# Antibody replacements at the surface of a DUF5753 protein

A tryptophan sits in a loop of the target, between a pair of glutamates and a tyrosine. This acidic, aromatic stretch and the nearby strands form the site considered here, on a DUF5753 domain-containing protein from the Terrabacteria group. The binder is an antibody Fv.

Target sequence: MASLSSLFVAGPGGVMTDEVGVVTGDLELCTELSDDGKLSAAVRYEGAEEWYAVTGGSCVLADPRDHEQVHSLLLGILHRPDG

Starting design: VH: EVQLVESGGGLVQPGGSLRLSCAASGFDFSGATMNWVRQAPGKGLEWVGEINIKKLDYTTHYAESVKGRFTISRDDSKNSLYLQMNSLKTEDTAVYYCARIAGFVPAGSSDDDYRAPWGQGTTVTVSS VL: DIVMTQTPLSLSVTPGQPASISCKSSQSLEGVFGNNALNWVLQKPGQSPQRLIYEASNRASGVPDRFSGSGSGTDFTLKISRVEAEDVGVYYCMQNKKGLTFGQGTKLEIK

Co-folded model of the target and the binder:
């Protein structure tokens, strides 16, 4: 089981989450790769304790070495400081 | 050291109102979802409600048994959690605890924040 | 709402003997990271509740290693390998995946 974590900023359209709906602003992305190859993505507000599942934010990786690249791709899509 | 201290309990007649307070210290209160939990005499623990952080507009959720009668609020500048109880019933008689209960965390995290402490509680008695 | 069902509701144990408490949830407690949002809480007589186990199997700080938690999904177990007099009280399982809900409690007594 491995995890990567990065800070980012989401614009007003935000990130849809399963638990609380859309979250915006200063966030932290965590992606976790389980031993069976499942990748799961979650976000939280910077400074907050609770994590929320990114809606549609899971997949199965054939090669665990792709975890870092998927994480970086998600950041590139999600980082929208001005909207 | 993380501490939660409840206060404001007392004796009140049915239909009355009471406001409980919880003073928090030793952690970042503003980043924590906070909860109220109660225990009626001789009974088990029952969740009362939660209040989210400012970023989630302090949204609240309540157990069905108290919905419409109880209101949770917080003042992050005072590290304080509140429970306003209106239209009290005898079945609301209980010890009331505030609780900080962290949700899921990433693998490999070992922070003690997942072990949210319980305060000593404050006793509310609703009787004629 | 996630319903938590504990068995047994009462347990009388000779000191030094093992004890086991079962907790079943109406929905999976597996969270976004695959960890389980299941806690075990002990309330000793006259005291406030204290957390023993978090995320199904992790002991809280200061909890003796005779306490162990196991299970996943909907079925969880708390075990005490050797019950001592100080272990008397009511044990609750509690989920924190969606809100908070508690099992009915298991009262542990010494024979």
């Amino acid at each position: 089981m491995a995890s990567l974590s990065s800070l980012f900023v989401a614009g007003p359209g935000g990130v849809m989450t399963d638990e609380v709906g859309v979250v915006t602003g200063d966030l932290e992305l965590c992606t976790e790769l389980s031993d069976d190859g499942k990748l799961s993505a979650a976000v939280r507000y910077e400074g907050a304790e609770e994590w929320y599942a990114v809606t549609g934010g899971s997949c199965v990786l054939a090669d665990p070495r792709d975890h870092e690249q998927v994480h970086s791709l998600l950041l590139g899509i999600l980082h929208r400081p001005d909207g | 050291e993380v501490q939660l201290v409840e206060s404001g309990g007392g004796l009140v007649q049915p239909g009355g109102s009471l406001r409980l307070s919880c003073a928090a210290s030793g952690f970042d209160f503003s980043g924590a979802t906070m909860n109220w939990v109660r225990q009626a005499p001789g009974k088990g623990l029952e969740w009362v409600g939660e209040i989210n952080i400012k970023k989630l507009d302090y949204t609240t959720h309540y157990a069905e048994s108290v919905k419409g009668r109880f209101t949770i609020s917080r003042d992050d500048s005072k590290n304080s959690l509140y429970l306003q109880m209106n239209s009290l019933k005898t079945e609301d008689t209980a010890v009331y605890y505030c609780a900080r209960i962290a949700g899921f965390v990433p693998a490999g995290s070992s922070d003690d924040d997942y072990r949210a402490p319980w305060g000593q509680g404050t006793t509310v008695t609703v009787s004629s | 709402d996630i319903v938590m069902t504990q068995t047994p509701l009462s347990l009388s144990v000779t000191p030094g003997q093992p004890a086991s408490i079962s907790c079943k949830s109406s929905q999976s407690l597996e969270g976004v990271f695959g960890n389980n949002a299941l806690n075990w809480v002990l309330q000793k007589p006259g005291q406030s509740p204290q957390r023993l186990i978090y995320e199904a199997s992790n002991r809280a700080s200061g909890v003796p290693d005779r306490f162990s938690g196991s299970g996943s999904g909907t079925d969880f177990t708390l075990k005490i390998s050797r019950v001592e007099a100080e272990d008397v009280g009511v044990y609750y399982c509690m989920q924190n995946k969606k809100g908070l809900t508690f099992g009915q409690g298991t009262k542990l007594e010494i024979k």

All structures and all shifts in binding are computed predictions, unconfirmed by measurement. Numbering runs sequentially along each chain. Residues labelled heavy or light belong to the antibody, and the others to the target. Each candidate is built on the current lead, the best design so far, and its replacements carry forward only if it takes the lead.

## Heavy leucine 56 to phenylalanine

Q: Is the heavy Phe56 variant expected to keep, gain or lose binding?

A: It is likely to lose binding. In CDR-H2, the leucine rests against target Val20 and Tyr45. The ring keeps both and reaches Tyr52, so the contacts do not explain the decline.

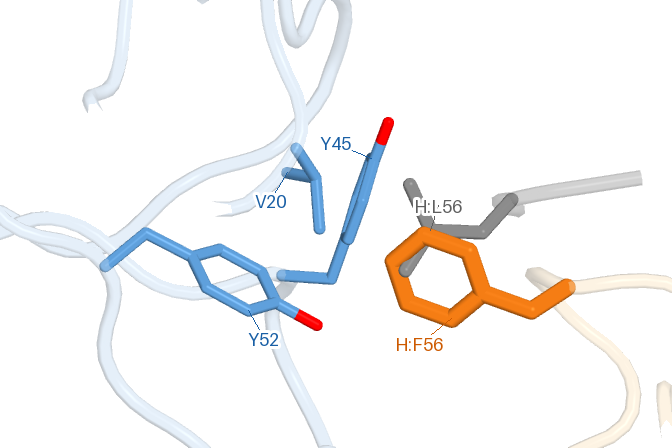
Heavy leucine 56 to phenylalanine, with the old side chain gray, the new one orange, and target Val20, Tyr45 and Tyr52 blue. Dashes in these pictures mark polar contacts in a single prediction; the discussion ignores those that don't recur across predictions.

## Heavy alanine 107 to proline

Q: Weaker or stronger: the binder with heavy Pro107?

A: Neither, by prediction. This CDR-H3 alanine touches target Met1 and makes a backbone hydrogen bond to Glu32. Proline, which has no backbone NH, loses that bond but lies against both residues, perhaps compensating.

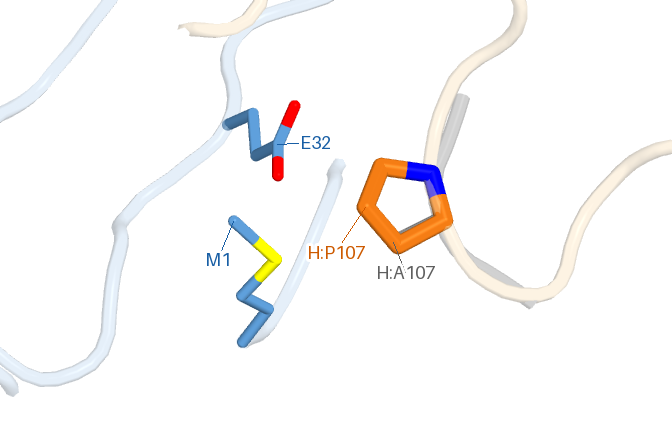
Heavy alanine 107 to proline, beside target Met1 and Glu32.

## Heavy lysine 55 to glutamine

Q: Should I expect heavy Gln55 to leave binding intact, or change it?

A: Expect a change for the better, making this the current lead. Both side chains lean on target Tyr45 from CDR-H2. Elsewhere, heavy Asp113 no longer sits near the like-charged Glu49, and heavy Ala107 loses its bond to Glu32. Both changes also accompany the proline candidate, so the cause of the gain is unclear.

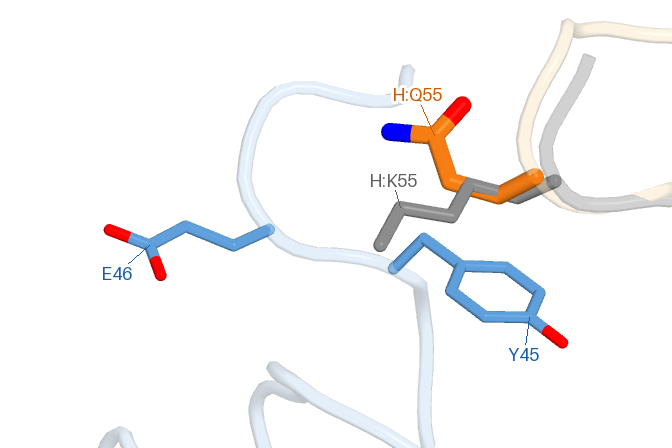
Heavy lysine 55 to glutamine, beside target Tyr45 and Glu46.

## Heavy threonine 33 to histidine, alanine 102 to tyrosine and alanine 107 to lysine

Q: Is binding preserved with these replacements?

A: Yes, it is predicted to be essentially preserved. Heavy His33 in CDR-H1 retains the threonine's hydrogen bond to target Glu50. In CDR-H3, where both alanines only graze the target, heavy Tyr102 meets Glu49, while heavy Lys107 contacts Met1 and Glu32 and restores the backbone bond. The added contact brings no net benefit.

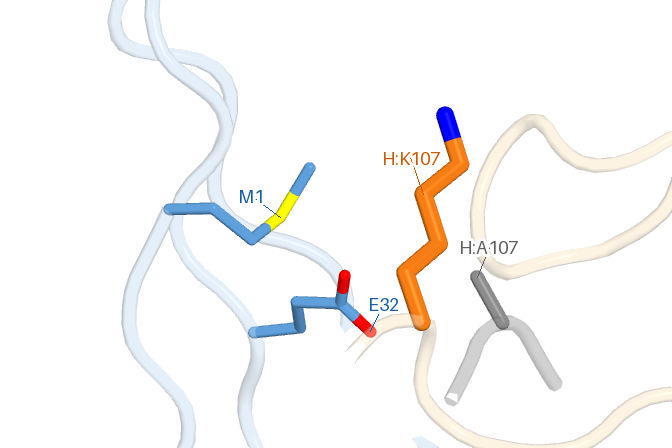
Heavy alanine 107 to lysine, beside target Met1 and Glu32.

## Heavy isoleucine 53 to methionine

Q: Is the heavy Met53 variant expected to keep, gain or lose binding?

A: A loss is likely. Methionine maintains this CDR-H2 position's contact with target Tyr45 and adds Ala48, but heavy Leu56 parts from Tyr52. The branched, less flexible isoleucine may support the local packing better.

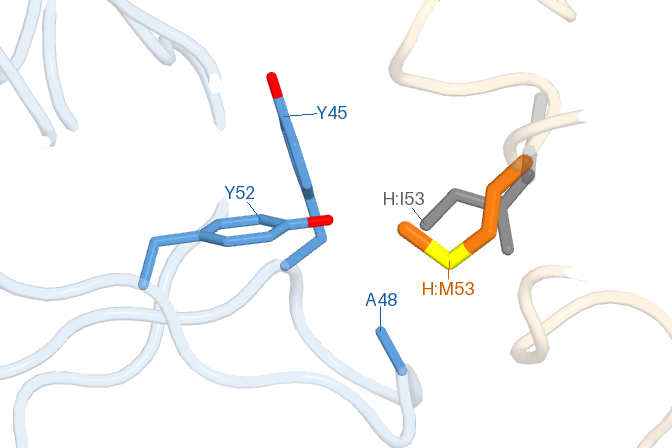
Heavy isoleucine 53 to methionine, among target Tyr45, Ala48 and Tyr52.

## Heavy aspartate 28 to arginine

Q: Weaker or stronger: the binder with heavy Arg28?

A: Neither, as modelled. The CDR-H1 aspartate skims target Gly47. Arginine settles against it but finds no salt bridge, which may be why reversing the charge matters little.

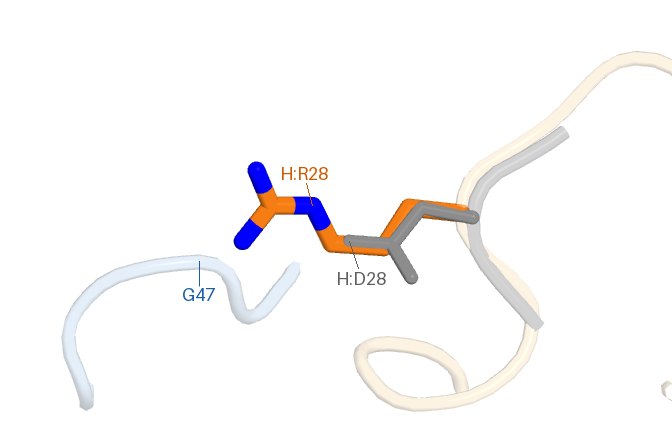
Heavy aspartate 28 to arginine, beside target Gly47.

## Light phenylalanine 33 to tyrosine

Q: Should I expect light Tyr33 to leave binding intact, or change it?

A: Expect a large change for the worse. The CDR-L1 phenylalanine lies across target Cys30, Glu32 and Ala42, all in strands. Tyrosine loses the Cys30 contact. Its only addition is a hydroxyl, which may be hard to accommodate there without displacing the ring.

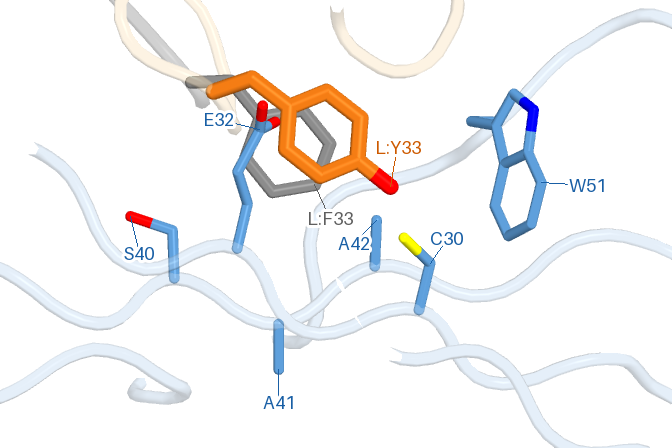
Light phenylalanine 33 to tyrosine, near target Cys30, Glu32, Ala42 and Trp51.

## Heavy isoleucine 53 to methionine, heavy phenylalanine 104 to asparagine and light phenylalanine 33 to arginine

Q: Is binding preserved in this combination?

A: No, predicted binding is greatly reduced. Light Arg33 forms a salt bridge with target Glu32 but abandons Cys30 and Ala42. Heavy Asn104 in CDR-H3 hydrogen-bonds to the backbone of Trp51, a residue the phenylalanine hardly reaches. Heavy Met53, already unfavorable alone, again adds Ala48. Losing the light-chain ring plausibly contributes, but the effects cannot be separated.

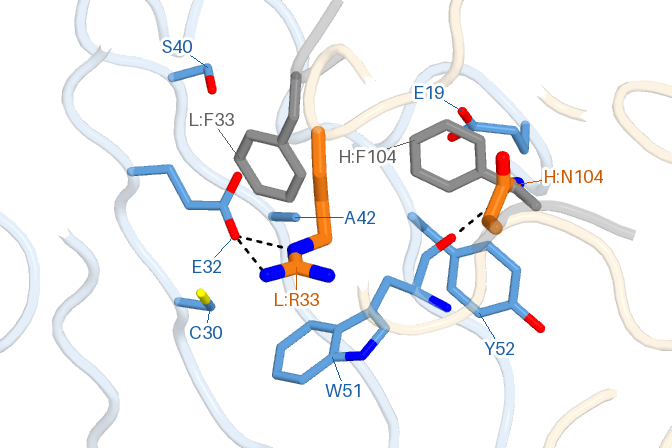
Light phenylalanine 33 to arginine and heavy phenylalanine 104 to asparagine, near target Cys30, Glu32, Ala42 and Trp51.

## Light asparagine 35 to arginine

Q: Is the light Arg35 variant expected to keep, gain or lose binding?

A: It is likely to gain binding, and it becomes the current lead. The CDR-L1 asparagine has no lasting target partner, whereas the longer, positive arginine forms a salt bridge with Glu32. Heavy Ala107 also gains contact with Ala2 and backbone hydrogen bonds to Ser3 and Glu32. Pairing the charge while keeping light Phe33 in place probably helps.

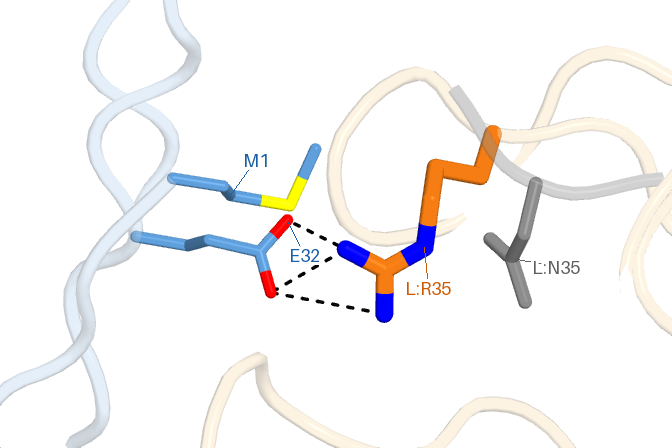
Light asparagine 35 to arginine, beside target Met1 and Glu32.

## Heavy asparagine 52 to lysine, heavy alanine 107 to leucine and light phenylalanine 33 to tryptophan

Q: Weaker or stronger: the binder with all three?

A: Stronger, by prediction, so this is now the current lead. Heavy Lys52 gives a previously unengaged CDR-H2 position a salt bridge to target Glu50. Heavy Leu107 adds packing against Ser3. Light Trp33 keeps the phenylalanine's contacts with Cys30, Glu32, Ala42 and Trp51, extends to Ser40, and hydrogen-bonds to the Cys30 backbone, although heavy Pro106 leaves Cys30. This candidate alone cannot apportion the credit.

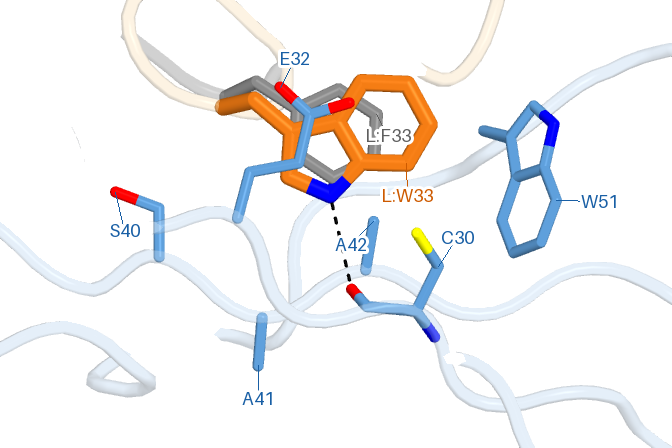
Light phenylalanine 33 to tryptophan, near target Cys30, Glu32, Ser40, Ala42 and Trp51.

## Heavy alanine 32 to tyrosine, heavy leucine 56 to methionine and light tryptophan 33 to tyrosine

Q: Should I expect these replacements to leave binding intact, or change it?

A: Expect it to become much worse. Heavy Tyr32 in CDR-H1 makes fuller contact with target Glu49, but heavy Met56 loses Tyr52. Light Tyr33 keeps the backbone bond yet no longer nestles against Cys30 or Trp51. The salt bridges from heavy Lys52 to Glu50 and heavy Arg100 to Glu49 also disappear. The result agrees with the earlier light Tyr33 candidate, though any of these losses may contribute.

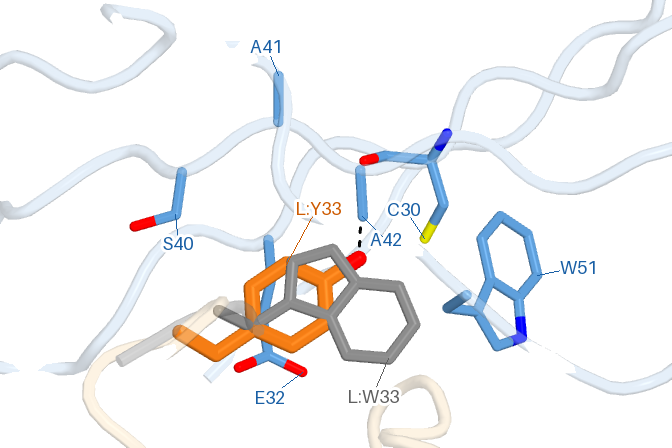
Light tryptophan 33 to tyrosine, near target Cys30, Glu32, Ser40, Ala42 and Trp51.

## Heavy leucine 107 to alanine

Q: Is binding preserved on returning to heavy Ala107?

A: Yes, modelled binding is essentially preserved. Alanine gives up packing against target Ala2, Ser3 and Glu32, but retains Met1 and the backbone bonds to Ser3 and Glu32. The current lead's advantage therefore probably comes from heavy Lys52, light Trp33 or both. The leucine stays.

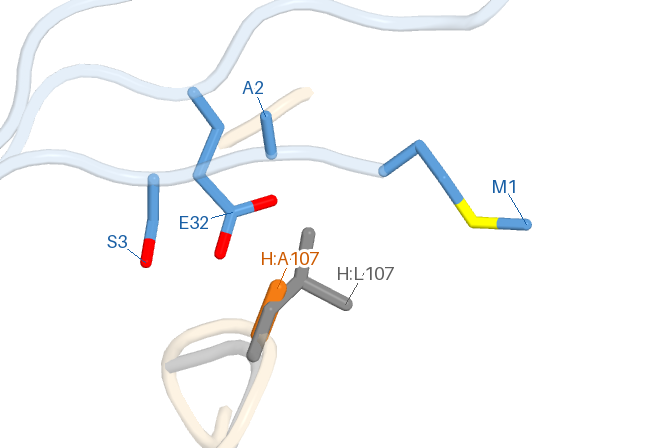
Heavy leucine 107 to alanine, beside target Met1, Ala2, Ser3 and Glu32.

## Light valine 32 to tyrosine

Q: Is the light Tyr32 variant expected to keep, gain or lose binding?

A: It is expected to lose binding. The CDR-L1 valine fits against target Trp51, Tyr52 and Ala53. Tyrosine gains hydrogen bonds to Asp18 and Ser40 but retains only Ala53 from that patch. Neighboring light Trp33 also loses its Cys30 bond and Trp51 contact, suggesting that the extra bulk unsettles it.

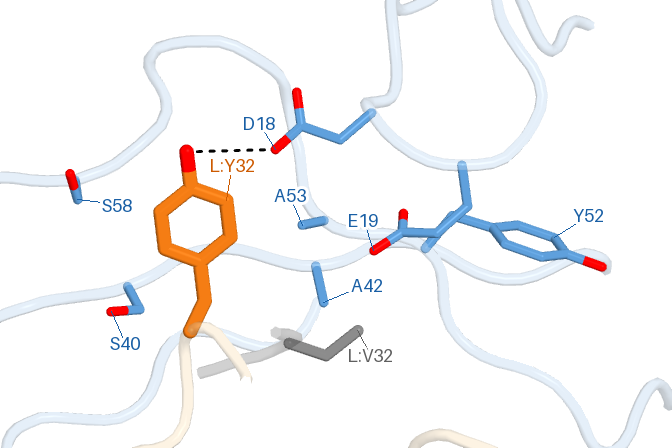
Light valine 32 to tyrosine, near target Asp18, Ser40, Tyr52 and Ala53.

## Light tryptophan 33 to asparagine

Q: Weaker or stronger: the binder with light Asn33?

A: Weaker, as computed. Asparagine touches target Ser40 and hydrogen-bonds to Glu32, but loses Cys30, Ala42 and Trp51. Heavy Phe104 gains contact with Glu32 and Trp51, apparently too little to replace the broad indole ring.

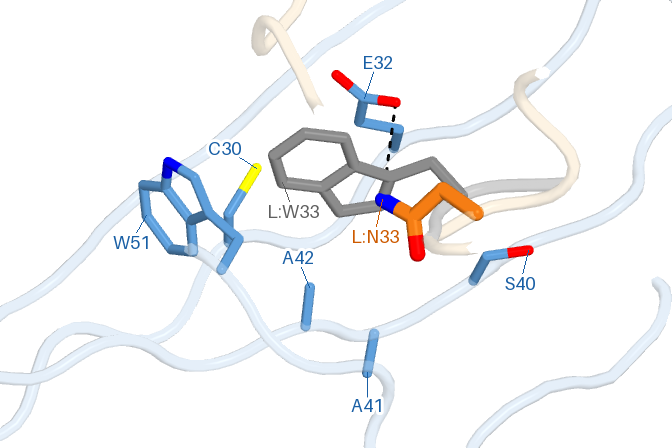
Light tryptophan 33 to asparagine, near target Cys30, Glu32, Ser40, Ala42 and Trp51.

## Heavy glycine 31 to serine, heavy threonine 33 to arginine and light glycine 34 to leucine

Q: Should I expect this set to leave binding intact, or change it?

A: Expect it to stay intact. Heavy Ser31 in CDR-H1 keeps the backbone bond to target Glu49 and adds Ala48. Heavy Arg33 turns the Glu50 hydrogen bond into a salt bridge, and light Leu34 in CDR-L1 newly reaches Lys38 and Ser40. Glu50 already has heavy Lys52 as a partner, which may limit the value of another positive charge.

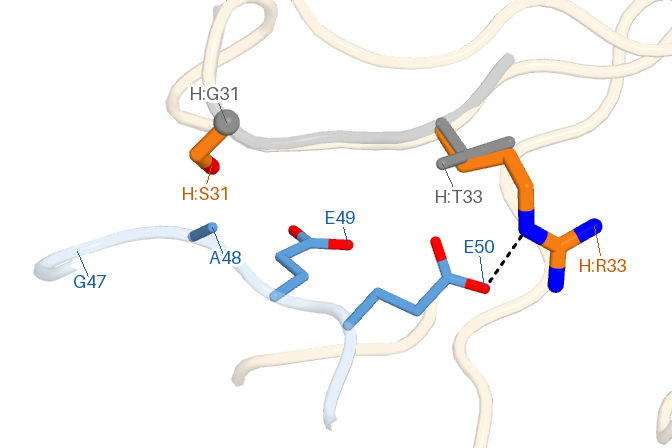
Heavy glycine 31 to serine and threonine 33 to arginine, beside target Gly47, Ala48, Glu49 and Glu50.

## Heavy leucine 107 to phenylalanine

Q: Is binding preserved in the heavy Phe107 variant?

A: Yes, the prediction is essentially unchanged. The ring touches target Met1 and Ala2 and loses the leucine's packing against Ser3 and Glu32. The backbone bonds persist, and the side chain again seems to matter little.

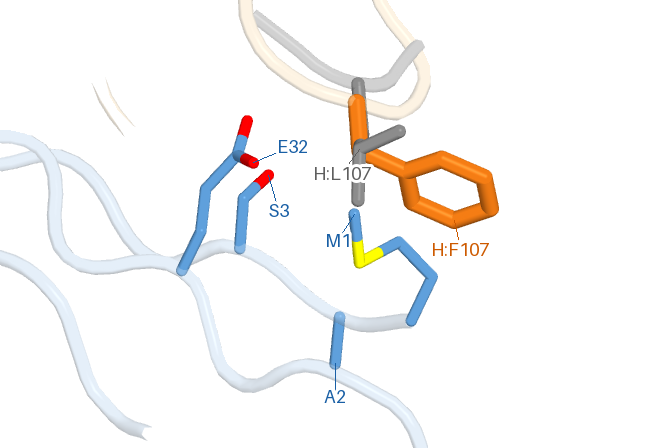
Heavy leucine 107 to phenylalanine, beside target Met1, Ala2, Ser3 and Glu32.

## The best design overall

The best design combines heavy Lys52, Gln55 and Leu107 with light Trp33 and Arg35. It is predicted to bind far better than the start, with a confidently modelled interface.

Final sequence: VH: EVQLVESGGGLVQPGGSLRLSCAASGFDFSGATMNWVRQAPGKGLEWVGEIKIKQLDYTTHYAESVKGRFTISRDDSKNSLYLQMNSLKTEDTAVYYCARIAGFVPLGSSDDDYRAPWGQGTTVTVSS VL: DIVMTQTPLSLSVTPGQPASISCKSSQSLEGVWGRNALNWVLQKPGQSPQRLIYEASNRASGVPDRFSGSGSGTDFTLKISRVEAEDVGVYYCMQNKKGLTFGQGTKLEIK

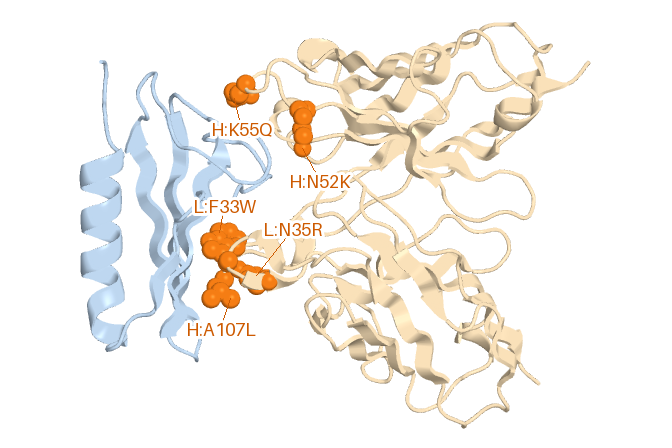
The whole final complex, with the target pale blue, the binder pale orange and side chains that differ from the start as orange spheres.

## What this target wants from a binder

The predictions favor a broad aromatic ring at light 33, against target Cys30, Ala42 and Trp51. Tryptophan or phenylalanine serves, while every candidate with tyrosine, arginine or asparagine there loses the Cys30 packing and fares worse. Aliphatic side chains suit the surrounding aromatics: light Val32 by Trp51 and Tyr52, and heavy Ile53 and Leu56 by Tyr45, where heavy Gln55 is also preferred to lysine.

They also favor positive partners for the target's glutamates: light Arg35 for Glu32 and, though neither is tested alone, heavy Lys52 for Glu50 and heavy Arg100 for Glu49. Heavy 31 and 33 add hydrogen bonds to that acidic loop, and heavy 107 tolerates varied side chains.

The predictions argue against tyrosine at light 32, methionine at heavy 53 and phenylalanine at heavy 56, and against trading the packing around Cys30 and Trp51 for new polar contacts.